# Mutating a nanobody against a PAS domain-containing protein

The target is a PAS domain-containing protein from Anaerolineae.

Target sequence: MKKITKLPAFIHTVDANDVLTDVNDHWLRFAQQNDAPHLTRQVVIGHSLWDFIAGFETPHLYKLMMQQVRQSQRRLVFTYRCDSPNFRRYMQMEIVPLAHQGLEYRNYLLREEPRDRVRLLDPTIGRNQELLMMCSWCNRVHCDNVWLPVEDAVKTLGLFALSELPQITHGICPDCALSFKNLT

Starting nanobody, numbered sequentially along its chain: QVQLQESGGGSVQAGGSLKLSCAASGRTLSNYLIGWFRQAPGQDREFVATITKRGGTSYADSVKGRFTISRDNAKNTGYLQMNSLKPEDTAVYYCAAGEFDLLFPVPKGYYWGQGTQVTVSS

Here is the predicted structure of the unmutated complex.
């Protein structure tokens, strides 16, 4: 079992209009170390946060949380999943109010666990016309009347043998929806 | 996988113009940050320009006012218009496309083209 210690946060800030105002050195070093040399302050600062966020449901949920932080002036702290095909990734986000309706985002990678490759999450795999809903927060997949971890969903739906996989669409599961309402 | 192919390179005299293209296949570029980089012999790779999915642009100081990056999402192609070319602009030019989520700054996909040579003679 890996020992988890407090890791440096990946930090970025936005102004009242969601325009990026800063990123910290840890964020920049990580981008450079992962062969993304064009991700510099010069490239990201002064542009909308939403230019750099993937998906359609994720922006909506974050806008609601940002509105709540700005209105209440209390930070929000929550965990979420940001899995890749080969890794389970457990994340913590803090959204912290700043002066003048600015916000600071603090992202912590709490734990990264290797796993057998999950083809459903592999963007290079061909997709058919079927849709599977995945929760943007916990990454569980909707299977009939239950939400299952991606590994279990693949087994339950018999997906690993298919040459083309369903497309992933994003939503929010009931447990995360309740948690989100309790945060806001 | 995203596959990127540059084109439009070649030889030109100082003061001339060239337009580079970066055509993508495999996936659409509409959600990608598109960038151009260049590398002269014996030099490190140098940032030239980027364009965000919503059209925000950034340029290296050495090319500001002379180069213009653009994108045509319908054609799945990025462009670099290079005007007032100088011998110092001679390099192999590489297109790059990156998908990342700023909420967690780990690239979700980051791809390079094979490069196209640009030669500017005095």
């Amino acid at each position: 079992m890996k020992k988890i210690t407090k890791l440096p946060a990946f930090i970025h800030t936005v102004d009242a209009n969601d325009v990026l105002t800063d990123v910290n050195d840890h964020w920049l070093r990580f981008a450079q170390q992962n062969d993304a040399p064009h991700l510099t302050r010069q490239v990201v600062i002064g542009h909308s946060l939403w230019d750099f966020i993937a998906g359609f449901e994720t922006p909506h949920l974050y806008k609601l949380m940002m509105q709540q932080v700005r209105q209440s002036q209390r930070r929000l702290v929550f965990t979420y999943r940001c899995d890749s095909p080969n890794f389970r990734r457990y994340m913590q986000m803090e959204i912290v109010p700043l002066a003048h309706q600015g916000l600071e985002y603090r992202n912590y990678l709490l734990r990264e666990e290797p796993r057998d490759r999950v083809r459903l999450l592999d963007p290079t795999i061909g997709r058919n016309q079927e849709l599977l809903m995945m929760c943007s927060w916990c990454n569980r997949v909707h299977c009939d009347n239950v939400w299952l971890p991606v590994e279990d969903a693949v087994k339950t739906l018999g997906l690993f043998a298919l040459s083309e996989l369903p497309q992933i669409t994003h939503g929010i599961c009931p447990d995360c929806a309740l948690s989100f309402k309790n945060l806001t | 996988q995203v596959q990127l192919q540059e084109s439009g390179g070649g030889s030109v005299q100082a003061g001339g113009s060239l337009k580079l293209s970066c055509a993508a296949s495999g996936r659409t570029l509409s959600n990608y940050l598109i960038g151009w980089f260049r590398q002269a012999p014996g030099q490190d790779r140098e940032f030239v320009a980027t364009i965000t999915k919503r059209g925000g642009t950034s340029y290296a100081d050495s090319v500001k006012g002379r180069f213009t990056i653009s994108r045509d999402n319908a054609k799945n192609t990025g462009y670099l218009q290079m005007n007032s070319l100088k011998p110092e602009d001679t390099a192999v030019y590489y297109c790059a496309a990156g998908e990342f989520d700023l909420l967690f700054p780990v690239p979700k996909g980051y791809y390079w083209g094979q490069g196209t040579q640009v030669t500017v003679s005095s």

Every structure and binding outcome here is a prediction from modeled complexes, not a measurement.

## p.Gly56Arg/p.Leu103Asn/p.Tyr110Asn

Would these mutations strengthen the binder's grip on the target?

Prediction: Yes, they strengthen it, and this mutant becomes the reference, the design that subsequent mutations build on.

In CDR2, Arg56 rests against target His47, which glycine only grazed. In CDR3, Asn103 trades some of leucine's hydrophobic packing for side-chain hydrogen bonds to target Tyr62 and Asn107. Position 110 leaves target Pro37 and His38 to bond with the backbone of Asp35. Better polar pairing may help, but no single mutation can be credited.

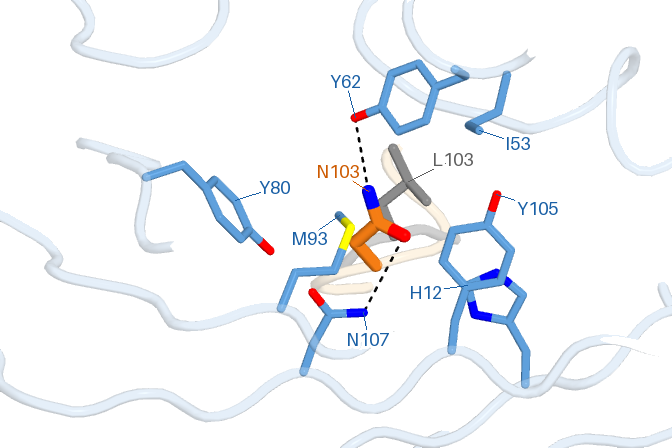
p.Leu103Asn near target Tyr62, Met93 and Asn107, with the old side chain gray, the new one orange and target residues blue. The close-ups each come from a single predicted structure, whose polar contacts are dashed; the description keeps to bonds found in a majority of the models.

## p.Thr50Lys/p.Tyr59Arg/p.Leu102Val

Does this combination improve binding?

Prediction: No, it makes binding far worse, and the reference stands.

The mutant has no reliable pose. In the reference, CDR2's Thr50 touches target Val43, and the backbone of Tyr59 bonds to target Gln42. CDR3's Leu102 nestles against target Leu20, Trp27 and Phe52. A charge beside Val43 or a shorter side chain at 102 could each be costly.

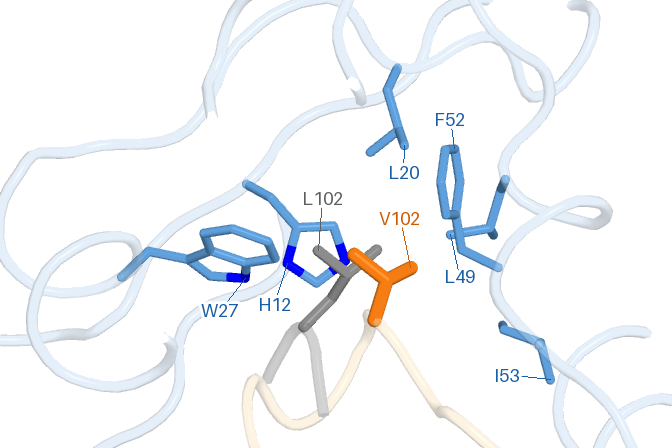
p.Leu102Val among target Leu20, Trp27 and Phe52.

## p.Ala96His/p.Phe100Val

Up, down or flat: how do these CDR3 mutations affect binding?

Prediction: Flat, so the reference is unchanged.

His96 leans on target His38, which alanine hardly reached. Val100 keeps phenylalanine's contact with target Leu39 and exchanges Ala36 and His38 for Phe52. The smaller hydrophobic residue may suffice, or the histidine may compensate for it.

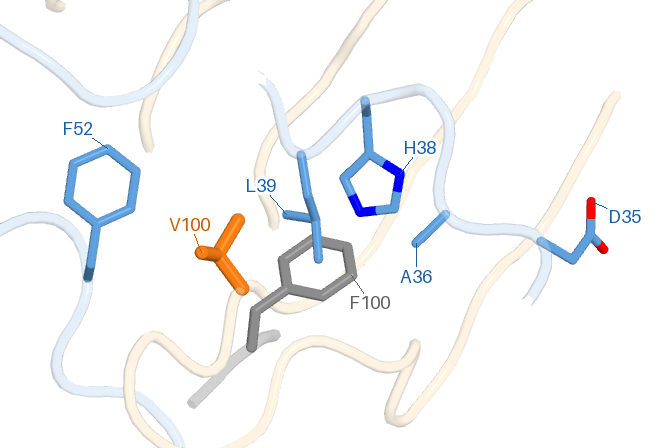
p.Phe100Val near target His38, Leu39 and Phe52.

## p.Tyr59Arg/p.Leu102Tyr

Would this pair tighten the grip?

Prediction: No, it greatly weakens the grip, and neither mutation is kept.

Again, no trustworthy pose emerges. Tyrosine may be too bulky for leucine's hydrophobic niche beside target Trp27. However, both mutants that alter Leu102 also carry p.Tyr59Arg, which could be responsible instead.

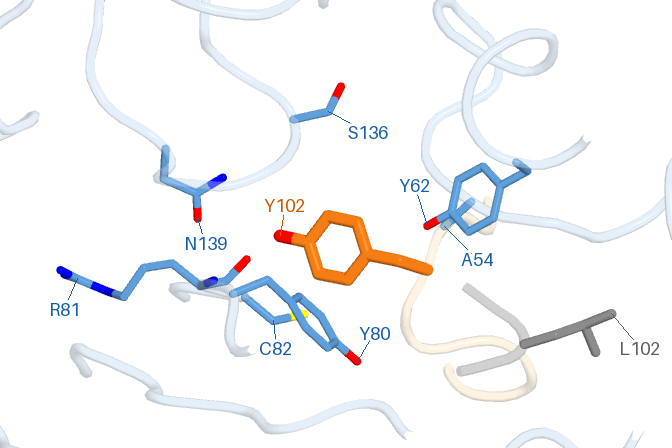
p.Leu102Tyr laid onto the reference pose, near target Tyr62, Tyr80 and Cys82.

## p.Phe104Gln

Does p.Phe104Gln improve binding?

Prediction: Yes, and this mutant becomes the reference.

CDR3's Phe104 lay against a broad patch including target Phe10, Phe30, Met91 and Leu109. Gln104 instead meets target Tyr80 and hydrogen-bonds to the backbone of Ser136. Elsewhere, binder Leu33 reaches target Phe52, and binder Arg27 no longer sits near the like-charged target Arg127. The benefit may come from the binder settling differently as much as from the new bond.

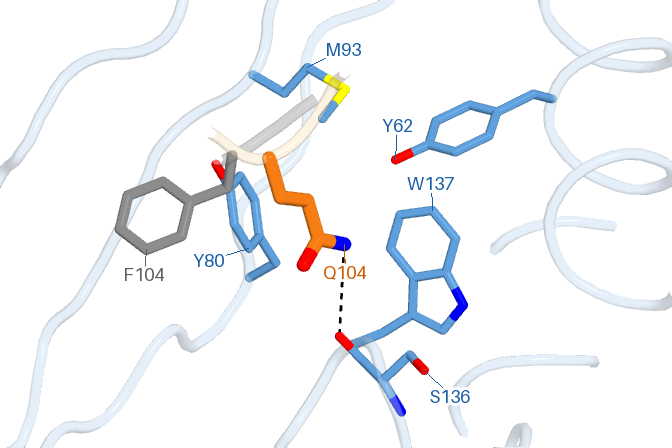
p.Phe104Gln, with the old binder laid onto the new pose, near target Tyr80 and Ser136.

## p.Arg56Tyr/p.Ser58Gly/p.Phe100Leu

Does binding go up, go down or stay flat with this trio?

Prediction: Down, by a large margin. The reference stays.

No dependable pose is found. The mutations replace Arg56, which hydrogen-bonds to target His47, Ser58, which touches target Val43, and Phe100, which covers target Ala36, His38 and Leu39. Since valine at 100 was tolerated in another combination, the CDR2 changes are plausible suspects, though none is isolated.

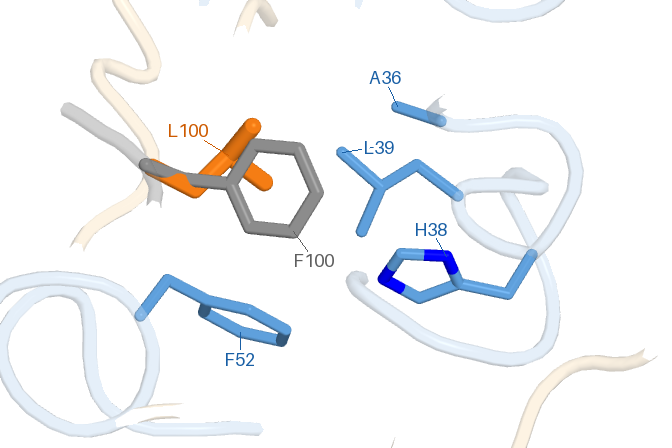
p.Phe100Leu beside target Ala36, His38 and Leu39.

## p.Pro107Ala

Would p.Pro107Ala strengthen the binder's hold?

Prediction: Yes, it strengthens binding and joins the reference.

Pro107 in CDR3 sat against target Asn34 and Ala36. Ala107 touches target Asp35 and forms a backbone-to-backbone hydrogen bond with Asn34. Proline lacks an amide hydrogen and restricts the chain, so replacing it probably lets the two loops pair. Binder Pro105 also gains contact with target Trp27 and Ala31.

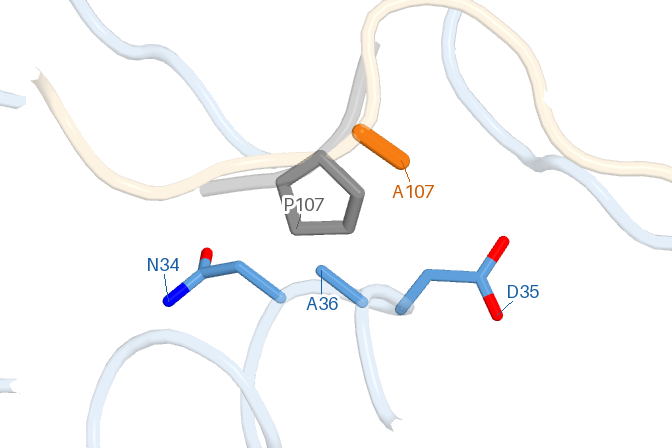
p.Pro107Ala beside target Asn34, Asp35 and Ala36.

## p.Lys53Asn/p.Ala96Lys

Does this pair make binding better?

Prediction: No, it makes binding much worse and is discarded.

Lys53 in CDR2 had no stable target contact, and Asn53 only brushes target Trp50, Asp51 and Ile53. Lys96 loses alanine's backbone bond to target His38, and the binder shifts. Histidine was tolerated at 96 in an earlier pair, so lysine's length or charge may be the trouble, but Asn53 cannot be ruled out.

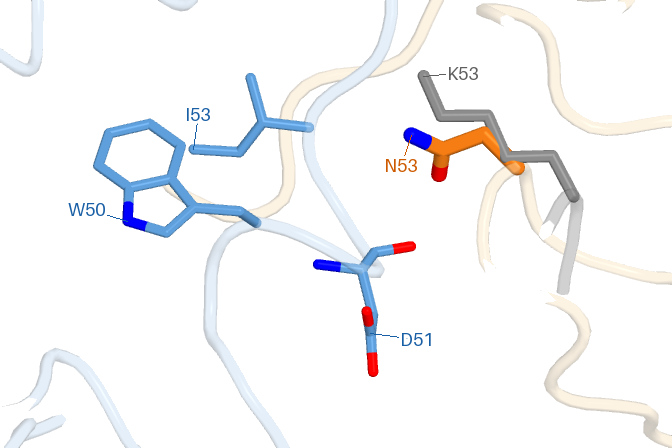
p.Lys53Asn near target Trp50, Asp51 and Ile53.

## p.Thr50Val/p.Glu99Leu

Up, down or flat: where do these mutations take binding?

Prediction: Up. Both enter the reference.

The partners stay the same: target His38 and Val43 for position 50, and target Ala54 for CDR3's position 99. Valine replaces threonine's hydroxyl with a methyl group, and leucine removes a charge. Both plausibly suit largely nonpolar contacts, although their contributions cannot be separated.

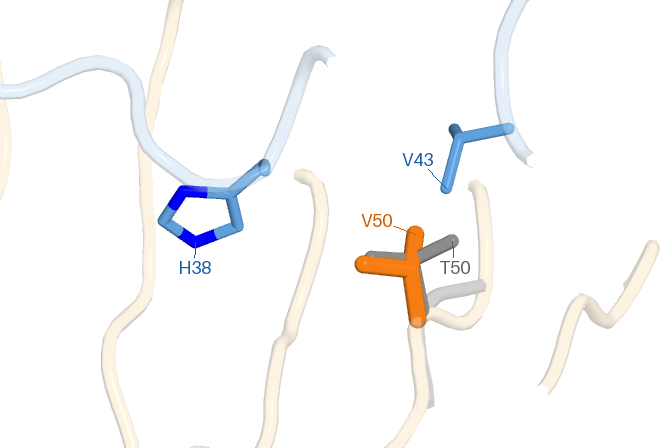
p.Thr50Val against target His38 and Val43.

## p.Leu33His

Would p.Leu33His give a firmer grip?

Prediction: No, the grip is much weaker, so Leu33 stays.

This CDR1 leucine rests on target Phe52. Histidine keeps that contact and adds a hydrogen bond to the backbone of target Asp51. Yet the pose moves, and binder Gly26 and Arg27 lose their bonds to target Gln129 and Gln167. The new bond apparently cannot pay for that rearrangement.

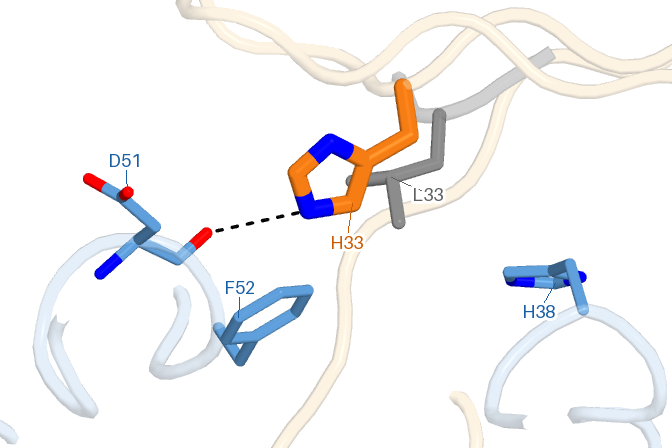
p.Leu33His near target His38, Asp51 and Phe52.

## p.Arg27Lys

Does p.Arg27Lys improve binding?

Prediction: No, it is roughly neutral, and the reference keeps arginine.

Lysine preserves this CDR1 position's hydrogen bond to target Gln167, though not arginine's packing against it. Either long hydrogen-bond donor seems adequate.

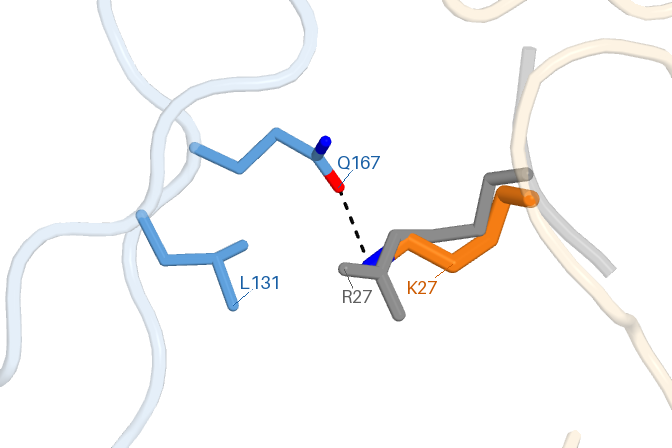
p.Arg27Lys near target Leu131 and Gln167.

## p.Ile34Arg

Is binding up, down or flat with p.Ile34Arg?

Prediction: Sharply down. Ile34 is retained.

Ile34 in CDR1 scarcely reaches target His38, and arginine finds no lasting partner, so direct contacts explain little. This position usually points into a nanobody's core, where a charge could disturb the fold. Consistent with an indirect effect, binder Val50 and Ala96 both lose target His38.

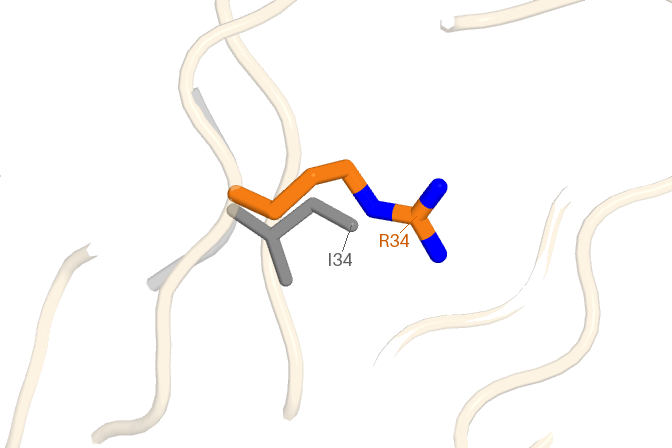
p.Ile34Arg, with no target residue close enough to draw.

## p.Phe100Asn

Would p.Phe100Asn strengthen the grip?

Prediction: No, it weakens binding severely, and Phe100 remains.

Phenylalanine covers target Ala36, His38 and Leu39 while its backbone pairs with target Ala54. Asparagine loses all of this, merely skimming target Phe52 and Ile53, and the binder moves. Together with the valine mutant, this suggests that the site needs hydrophobic packing, though not necessarily a ring.

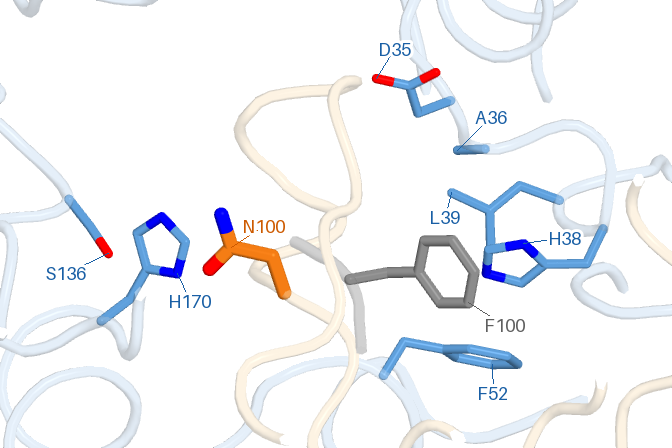
p.Phe100Asn near target Ala36, His38, Leu39 and Phe52.

## p.Val50Thr/p.Phe100Tyr/p.Asn110Tyr

Do these three mutations improve binding?

Prediction: No, they make it far worse, and the reference holds.

Thr50 keeps target Val43 but loses His38. Tyr100 retains phenylalanine's contacts and adds a hydrogen bond to target His38. Tyr110 still bonds to target Asp35 and reaches Pro123, but gives up the bond to Asp35's backbone. Binder Arg56 also loses its bonds to target His47 and Asp51. Two mutations undo parts of earlier gains, which may matter, but the contacts identify no single cause.

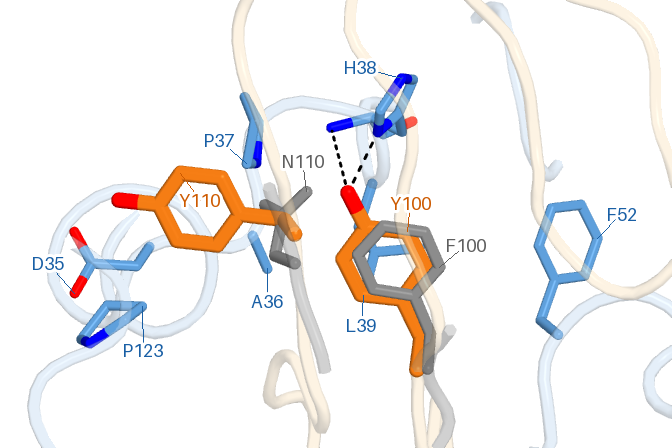
p.Phe100Tyr and p.Asn110Tyr near target Asp35, His38, Leu39 and Pro123.

## p.Arg54Leu

Up, down or flat: what does p.Arg54Leu do to binding?

Prediction: Flat, and the reference keeps Arg54.

Leucine gives up this CDR2 arginine's salt bridge to target Asp51 and hardly touches that residue. The bridge seems dispensable, perhaps because binder Arg56 also pairs with Asp51 in the reference.

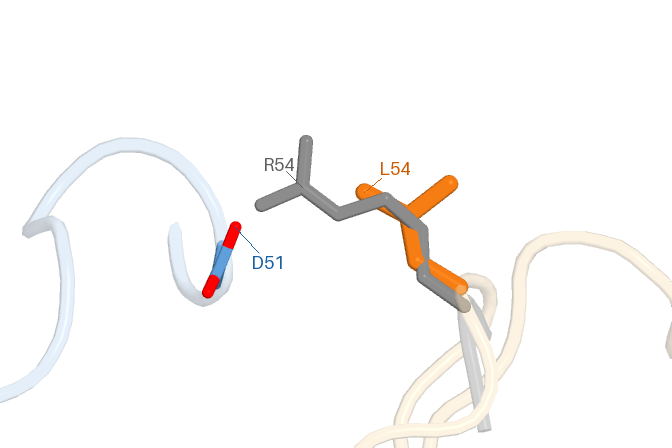
p.Arg54Leu beside target Asp51.

## What this target wants from a binder

The best design carries p.Thr50Val/p.Gly56Arg/p.Glu99Leu/p.Leu103Asn/p.Phe104Gln/p.Pro107Ala/p.Tyr110Asn. It has a confidently modeled interface and is predicted to bind far better than the starting nanobody.

Final sequence: QVQLQESGGGSVQAGGSLKLSCAASGRTLSNYLIGWFRQAPGQDREFVAVITKRGRTSYADSVKGRFTISRDNAKNTGYLQMNSLKPEDTAVYYCAAGLFDLNQPVAKGNYWGQGTQVTVSS

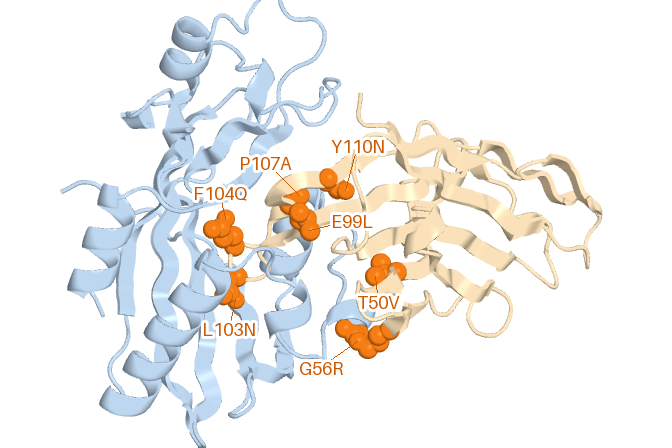
The final complex, with the target pale blue, the binder pale orange and side chains that differ from the start as orange spheres.

The predictions favor a hydrophobic center built largely from CDR3. Binder Phe100 covers target Ala36, His38 and Leu39, while binder Leu102 sits among target Leu20, Trp27, Leu49 and Phe52, though Leu102 was never mutated alone. Nonpolar binder residues at 33, 50 and 99 add packing on target Phe52, Val43 and Ala54, respectively.

Around that center, they favor well-placed polar groups: binder Asn103 toward target His12 and Tyr105, Gln104 beside target Tyr80, Asn110 at target Asp35, and Arg56 at target His47 and Asp51. Alanine at binder position 107 allows backbone pairing with target Asn34. Binder position 27 accepts arginine or lysine, and 54 can do without its charge.

The predictions disfavor histidine at binder position 33, arginine at 34 and asparagine at 100. Lysine at 50 or 96 and arginine at 59 are suspect, but appeared only in combinations. An extra hydrogen bond is no guarantee of better predicted binding when contacts elsewhere are lost.